The target is the dUTPase of Ligilactobacillus agilis, or possibly one domain of it.

Target sequence: MDITKMLTFARNYPLRPLVPSKTFSEKEQLAGQYVLVIYYLGQLMGSIQANQAALQAYCNALQAFLQIANERKWTYKMLVDDELLAQIEQKWASQSLNTVYLILEQQLNKSYFENNQAAFVHAWHIFLKFGLVDLGFTAGEIEAQYLQA

Starting minibinder: MIFPVNDRRVRRALRRLARRAIRSGLSRHVVRLAERSINSPRISSEDIQELELWFDPPYDDEDIQELYEFARSQ

A model of the two together, with the target as the first chain:
């Protein structure tokens, strides 16, 4: 999965905030980006039973993660090599998808309010496993769907 | 599934996770999760998976791997 290509795509074709900032403050723009990833994670939870929409919702959440990484300049921590993929693919499928969502949300909130890179990277890795293991998408399917937009 | 916590390696891994939760300033919930597992004769697969979510990313954590290996051997 080529994260560098996806980061470039996100810069060129950015997802728009749900609530447009009427101020020019970087803090308000950043808050909007965190709301966006949380929104798409919520949509993903809603679409899991539908299956068809789940991959697109996953890719929207993925792009929202990468837009934050671009904004915060945390992109080098988002890279996915074959070793990471192999480690993720060895893990159990989660029995509680609700717990996965709650921990993702908690880590994203910590990342925003505490300017915490480690919490963001932690959320990113949980999100990768969520798609690749719990939802059963392949890295190829995710990349193809993401770049189609 | 529920697994007996009578294996020395499992108990040692759980003690390390509890100490790590405290040192890292993780919430009381996470500390209690790890400590409850030490003080109980059994651990559930749900508890192992929640510990994984808090500690394992980027999926190379040795203490979490120990819990996985124990669970697989059951």

The site spans several helices and a loop containing Trp92. The binder meets it with its third and fourth helices and the loop between them. Residues numbered up to 74 below are the binder's, and higher numbers are the target's. Every structure, and every rise, fall or tie, comes from computation rather than measurement.

Q: In the binder's third helix, Glu46 grazes the target's Gln95, while Leu53 sits against Val100, Ile103 and Ile126. What does E46D/L53V do?

A: Computed binding goes down sharply, and no reliable complex emerges. Valine may be too short for this hydrophobic patch, though Asp46 could contribute.

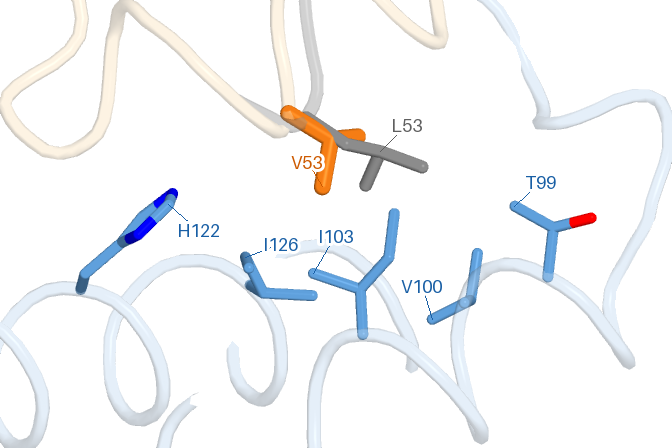
L53V near Val100, Ile103 and Ile126, with the old side chain gray, the new one orange and target residues blue. Throughout, dashed lines are the polar contacts of just the one model drawn; a bond that most other predictions lack is treated as absent in the text.

Q: Tyr68, in the fourth helix, touches Lys91 and Trp92 and hydrogen-bonds to the latter's backbone. How does E46Q/Y68W fare?

A: Computed binding goes down. Gln46 stays peripheral, Trp68 keeps only the Trp92 contact, and Ala71 leaves Trp92. The larger ring may fit poorly.

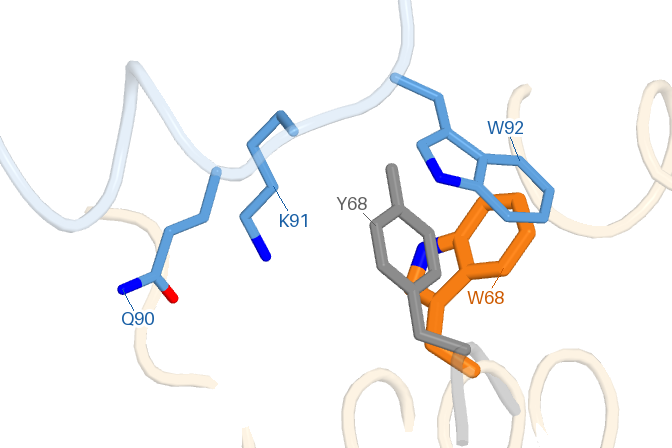
Y68W beside Gln90, Lys91 and Trp92.

Q: Ala34, in the second helix, has no lasting target contact, and the loop's Pro58 rests on His125. What about A34L/P58A?

A: Computed binding goes up greatly, making this the current lead. Leu34 stays off the interface and Ala58 keeps His125. Asp56 trades its Lys91 salt bridge for hydrogen bonds with His122 and His125. Removing proline may let the loop settle differently, though Leu34 could help indirectly.

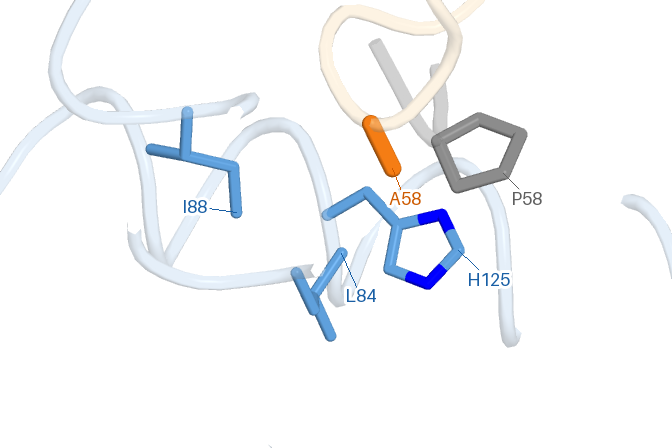
P58A near Leu84, Ile88 and His125.

Q: Gln49, in the third helix, hydrogen-bonds to the backbone of Ala93 and Gln95, and Tyr68 now just leans on Trp92. Does Q49Y/Y68L matter?

A: Computed binding holds level, and the lead stays. Both new residues touch Trp92, as does Arg72. Added packing may offset the lost hydrogen bonds.

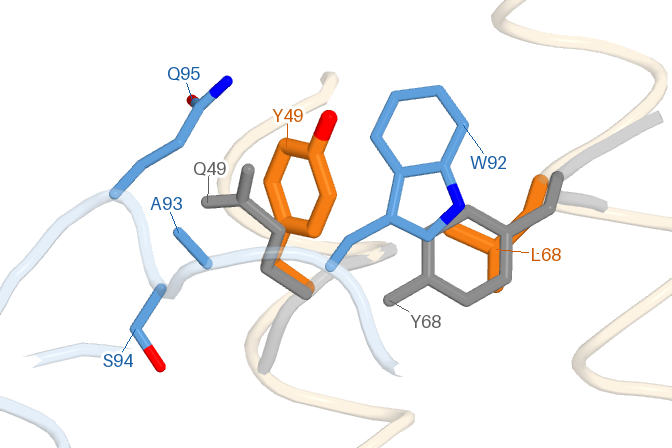
Q49Y/Y68L along Trp92, Ala93, Ser94 and Gln95.

Q: Glu52 lies against Lys91, and neighbouring Leu53 occupies the hydrophobic patch. What follows from E52M/L53R?

A: Computed binding goes far down, with no dependable placement. Arginine would bring charge among nonpolar side chains, while methionine removes an acid near a lysine. Either could be costly.

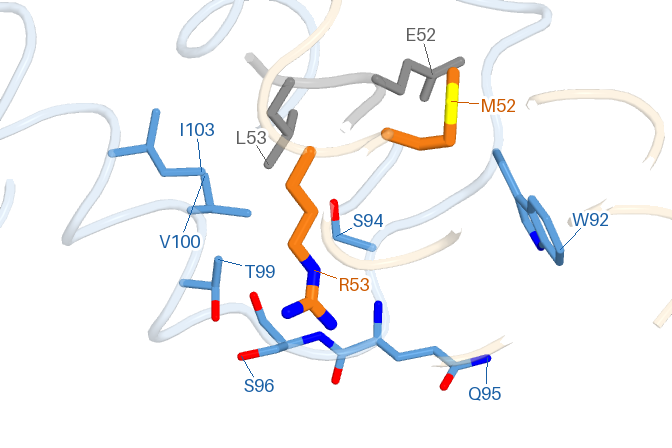
E52M/L53R overlaid on the earlier design's pose, near Trp92, Val100 and Ile103.

Q: In the loop, Asp56 bonds to His122 and His125, while Asp60 brushes Gln87 and Lys91. What if D56E/D60E lengthens both?

A: Computed binding is about unchanged, so the lead remains. Glu56 leaves the histidines, and the two glutamates form backbone hydrogen bonds with Lys91 and Gln87 respectively. The loop apparently has a comparable alternative arrangement.

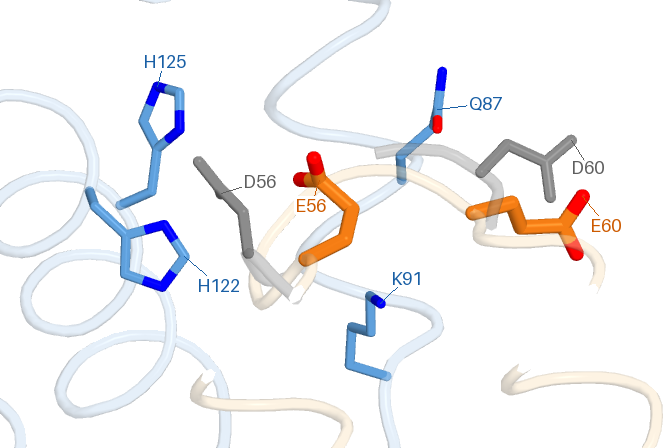
D56E/D60E with Gln87, Lys91, His122 and His125.

Q: Glu46 now rests on Gln95, and Tyr68 on Trp92. What comes of E46W/Y68F?

A: There is no real shift in computed binding, and neither mutation is kept. Trp46 hydrogen-bonds to Gln95 and reaches Ser96, while Phe68 keeps Trp92. Tyrosine's hydroxyl seems dispensable here.

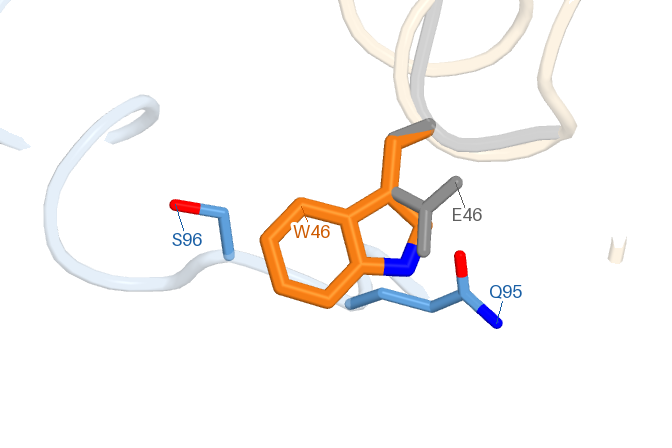
E46W beside Gln95 and Ser96.

Q: Gln49 bonds to the target loop's backbone, and Phe55, in the same helix, skims His122. How about Q49R/F55Y?

A: Down goes computed binding, by a lot. Tyr55 remains marginal, Arg49 packs without hydrogen bonds, and Leu53 loses His122 and Ile126. Tyr49 also lacked those bonds, so the disturbance at Leu53 seems a likelier explanation.

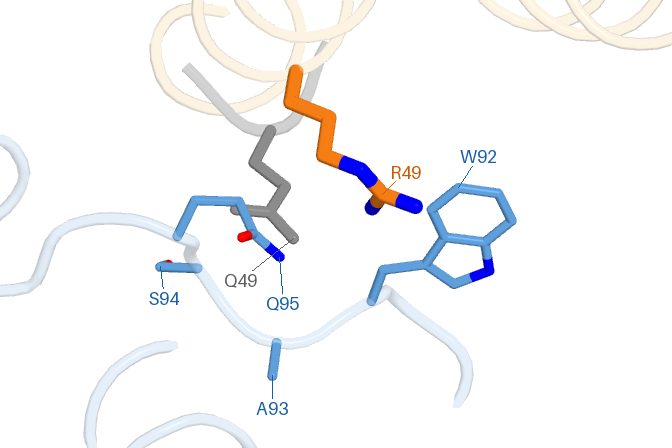
Q49R against Trp92, Ala93, Ser94 and Gln95.

Q: Leu26, in an earlier loop, has no regular target contact, and Tyr68 touches Trp92. Where does L26I/Y68K take us?

A: Computed binding goes up, and this becomes the current lead. Ile26 grazes Gln106 and Lys110, Lys68 keeps Trp92, Glu52 bonds to Trp92's backbone, and Leu53 reaches Lys129. Lysine's flexible hydrocarbon stem may suit the tryptophan ring, but neither mutation is tested alone.

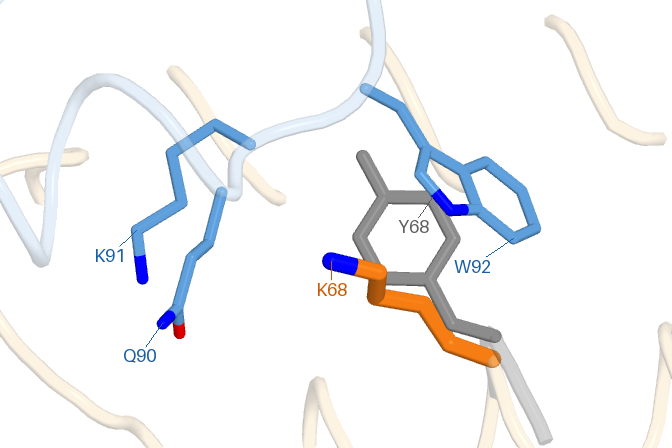
Y68K beside Gln90, Lys91 and Trp92.

Q: In that earlier loop, Gly25's backbone bonds to Lys110 and Ser27 brushes Gln106. What does G25E/S27D bring?

A: Computed binding goes down. Glu25 keeps the backbone bond, Asp27 adds a hydrogen bond to Gln106, and Glu46 slips off Gln95. These contacts hardly explain the drop.

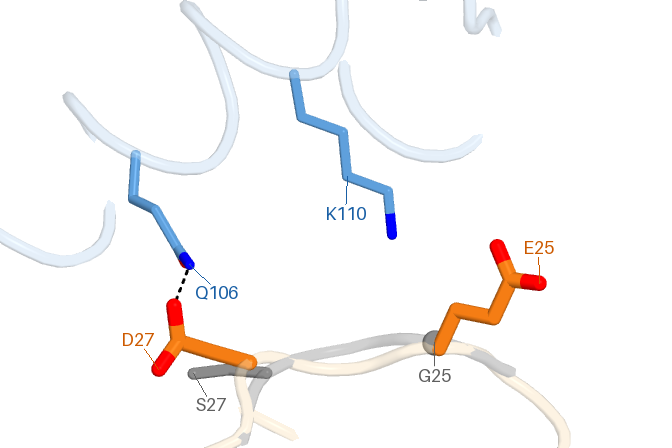
G25E/S27D near Gln106 and Lys110.

Q: Ser27 is peripheral, whereas Asp56 engages both histidines. What happens with S27R/D56G?

A: Computed binding goes down steeply, leaving no trustworthy pose. Glu56 gave up the histidines harmlessly, so glycine's floppiness or missing charge may matter more. Arg27 could also be responsible.

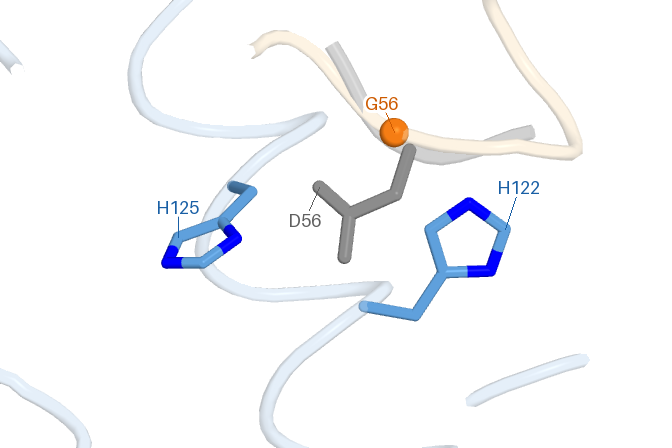
D56G near His122 and His125.

Q: Arg8, in the first helix, makes no consistent target contact, and Asp60 has a backbone hydrogen bond with Gln87. What about R8P/D60P?

A: Up goes computed binding, giving a new current lead. Pro8 stays clear of the target, Pro60 rests on Gln87, Ala58 reaches Leu84, and Gln49 gains a bond to Gln95. Pro60 may steady the loop, although Pro8's share is unknown.

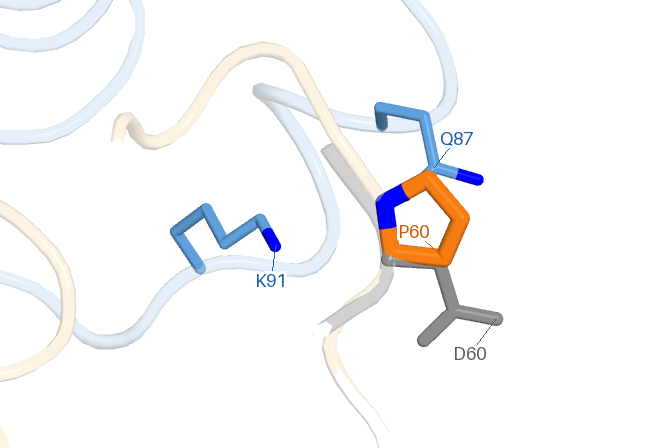
D60P beside Gln87 and Lys91.

Q: Ser45, in the third helix, grazes Trp92 and Gln95, while Glu52 touches Lys91 and bonds to Trp92's backbone. How does S45L/E52V do?

A: Computed binding goes down heavily. Leu45 hardly meets the target, Val52 loses steady contact, and Gln49 loosens. Short, nonpolar valine probably cannot replace glutamate's reach and hydrogen bonding.

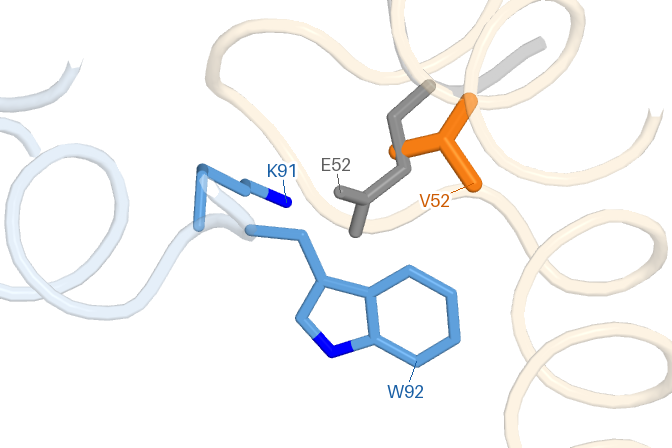
E52V near Lys91 and Trp92.

Q: Ile48, in the third helix, lies on Trp92, and the loop's Pro57 nestles among Lys91, His125, Ile126 and Lys129. What does I48Y/P57H do?

A: The result is a large drop in computed binding, without a credible complex. Either bulkier ring might crowd its neighbours.

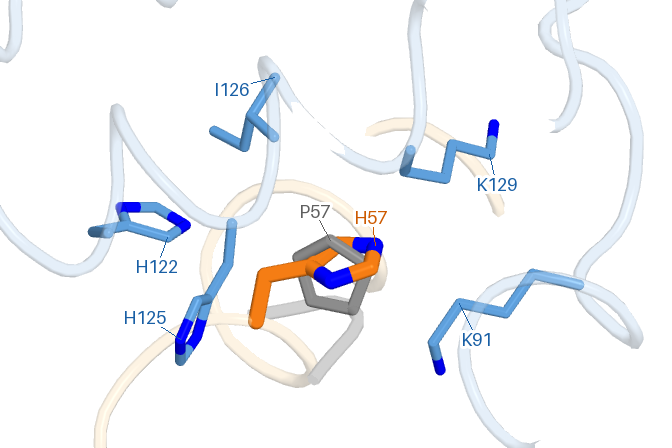
P57H among Lys91, His125, Ile126 and Lys129.

Q: Trp54, in the third helix, covers Ile103 and Gln106, near Pro57's niche. What about W54Q/P57Q?

A: Computed binding again goes far down, and the pose is uncertain. The glutamines remove a broad aromatic surface and a rigid ring, both plausibly needed.

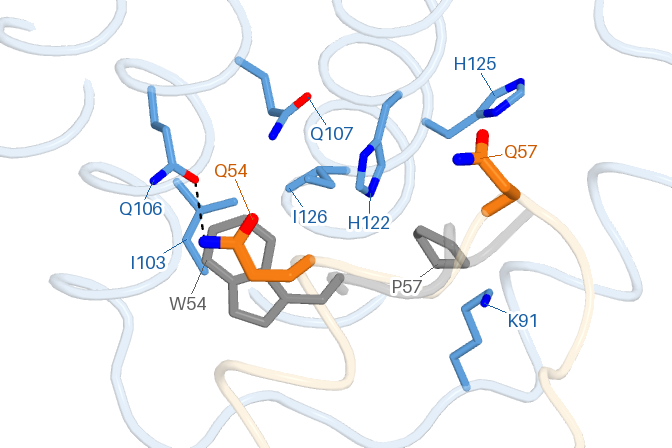
W54Q/P57Q near Ile103, Gln106, His125 and Ile126.

Q: Glu52 engages Lys91 and Trp92, and Ala58 touches Leu84 and His125. What follows from E52Q/A58P?

A: Computed binding goes down greatly. Gln52 keeps the hydrogen bond, but Pro58 misses Leu84, and Asp56's old salt bridge with Lys91 returns. Proline seems to restore the earlier loop arrangement, though the lost charge may also count.

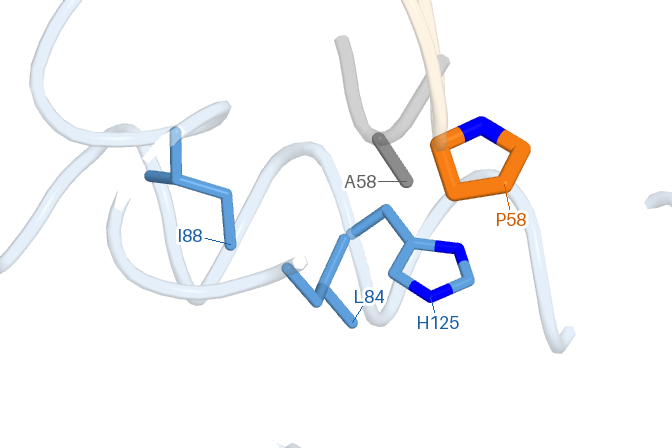
A58P near Leu84, Ile88 and His125.

Q: With Glu52 bonded to Trp92's backbone and Trp54 on Ile103 and Gln106, how does E52W/W54Q fare?

A: Computed binding goes down markedly. Trp52 touches Trp92 without the hydrogen bond, Gln54 keeps Ile103 but not Gln106, and Ile48 leaves Trp92. An aromatic at 52 apparently cannot compensate for these losses.

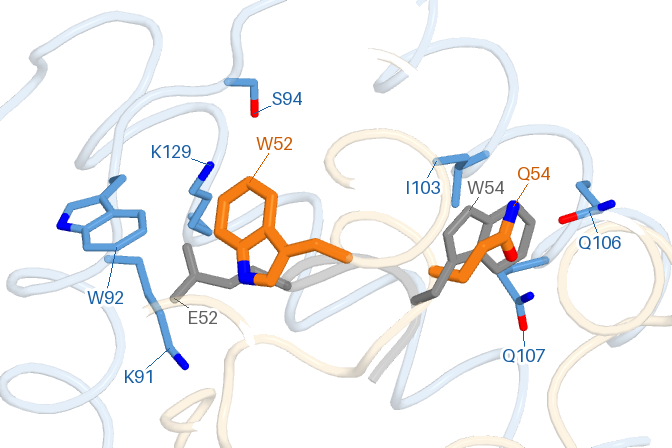
E52W/W54Q near Lys91, Trp92, Ile103 and Gln106.

Q: Pro60 rests on Gln87, while Lys68 touches Trp92 and now bonds to Gln90's backbone. What does P60D/K68Y do?

A: Computed binding goes down a long way. Asp60 only brushes Gln87, Tyr68 lacks the Gln90 bond, and Ala58 and Tyr59 lose Leu84 and His125 respectively. This suggests that Pro60, Lys68 or both contributed to the earlier gains.

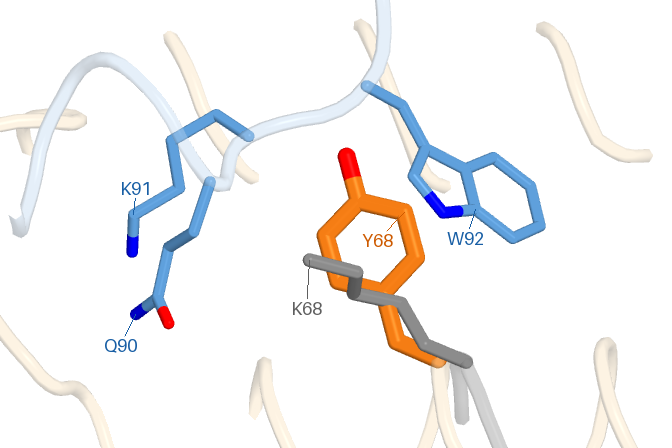
K68Y beside Gln90, Lys91 and Trp92.

The best design overall is the twelfth candidate, carrying R8P/L26I/A34L/P58A/D60P/Y68K. Its predicted binding is far above the start's, with a confidently modelled interface.

Final sequence: MIFPVNDPRVRRALRRLARRAIRSGISRHVVRLLERSINSPRISSEDIQELELWFDPAYPDEDIQELKEFARSQ

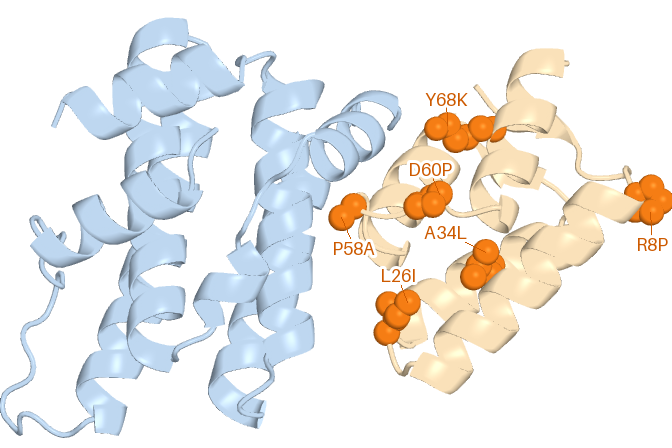
The final complex, with the target pale blue, the binder pale orange and side chains that differ from the start as orange spheres.

What does this target want? Mutations always came in pairs, so single positions are read by inference. The predictions favor a hydrophobic centre, with the binder's Leu53 on the target's Val100, Ile103 and Ile126, broad Trp54 on Ile103 and Gln106, and aliphatic Ile48 on Trp92. Along the target's loop they favor hydrogen-bonding side chains, namely Glu52, Gln49 and flexible Lys68, though 49 and 68 accept some substitutes. In the binder's loop they favor an acid at 56, compact prolines at 57 and 60, and a small alanine at 58.

They disfavor shortening or charging Leu53, shrinking Trp54, replacing Glu52 or Pro57, and placing arginine at 49, glycine at 56 or proline at 58. Extra contacts at the rim, as at 27 and 46, bring no predicted gain in the pairs tried.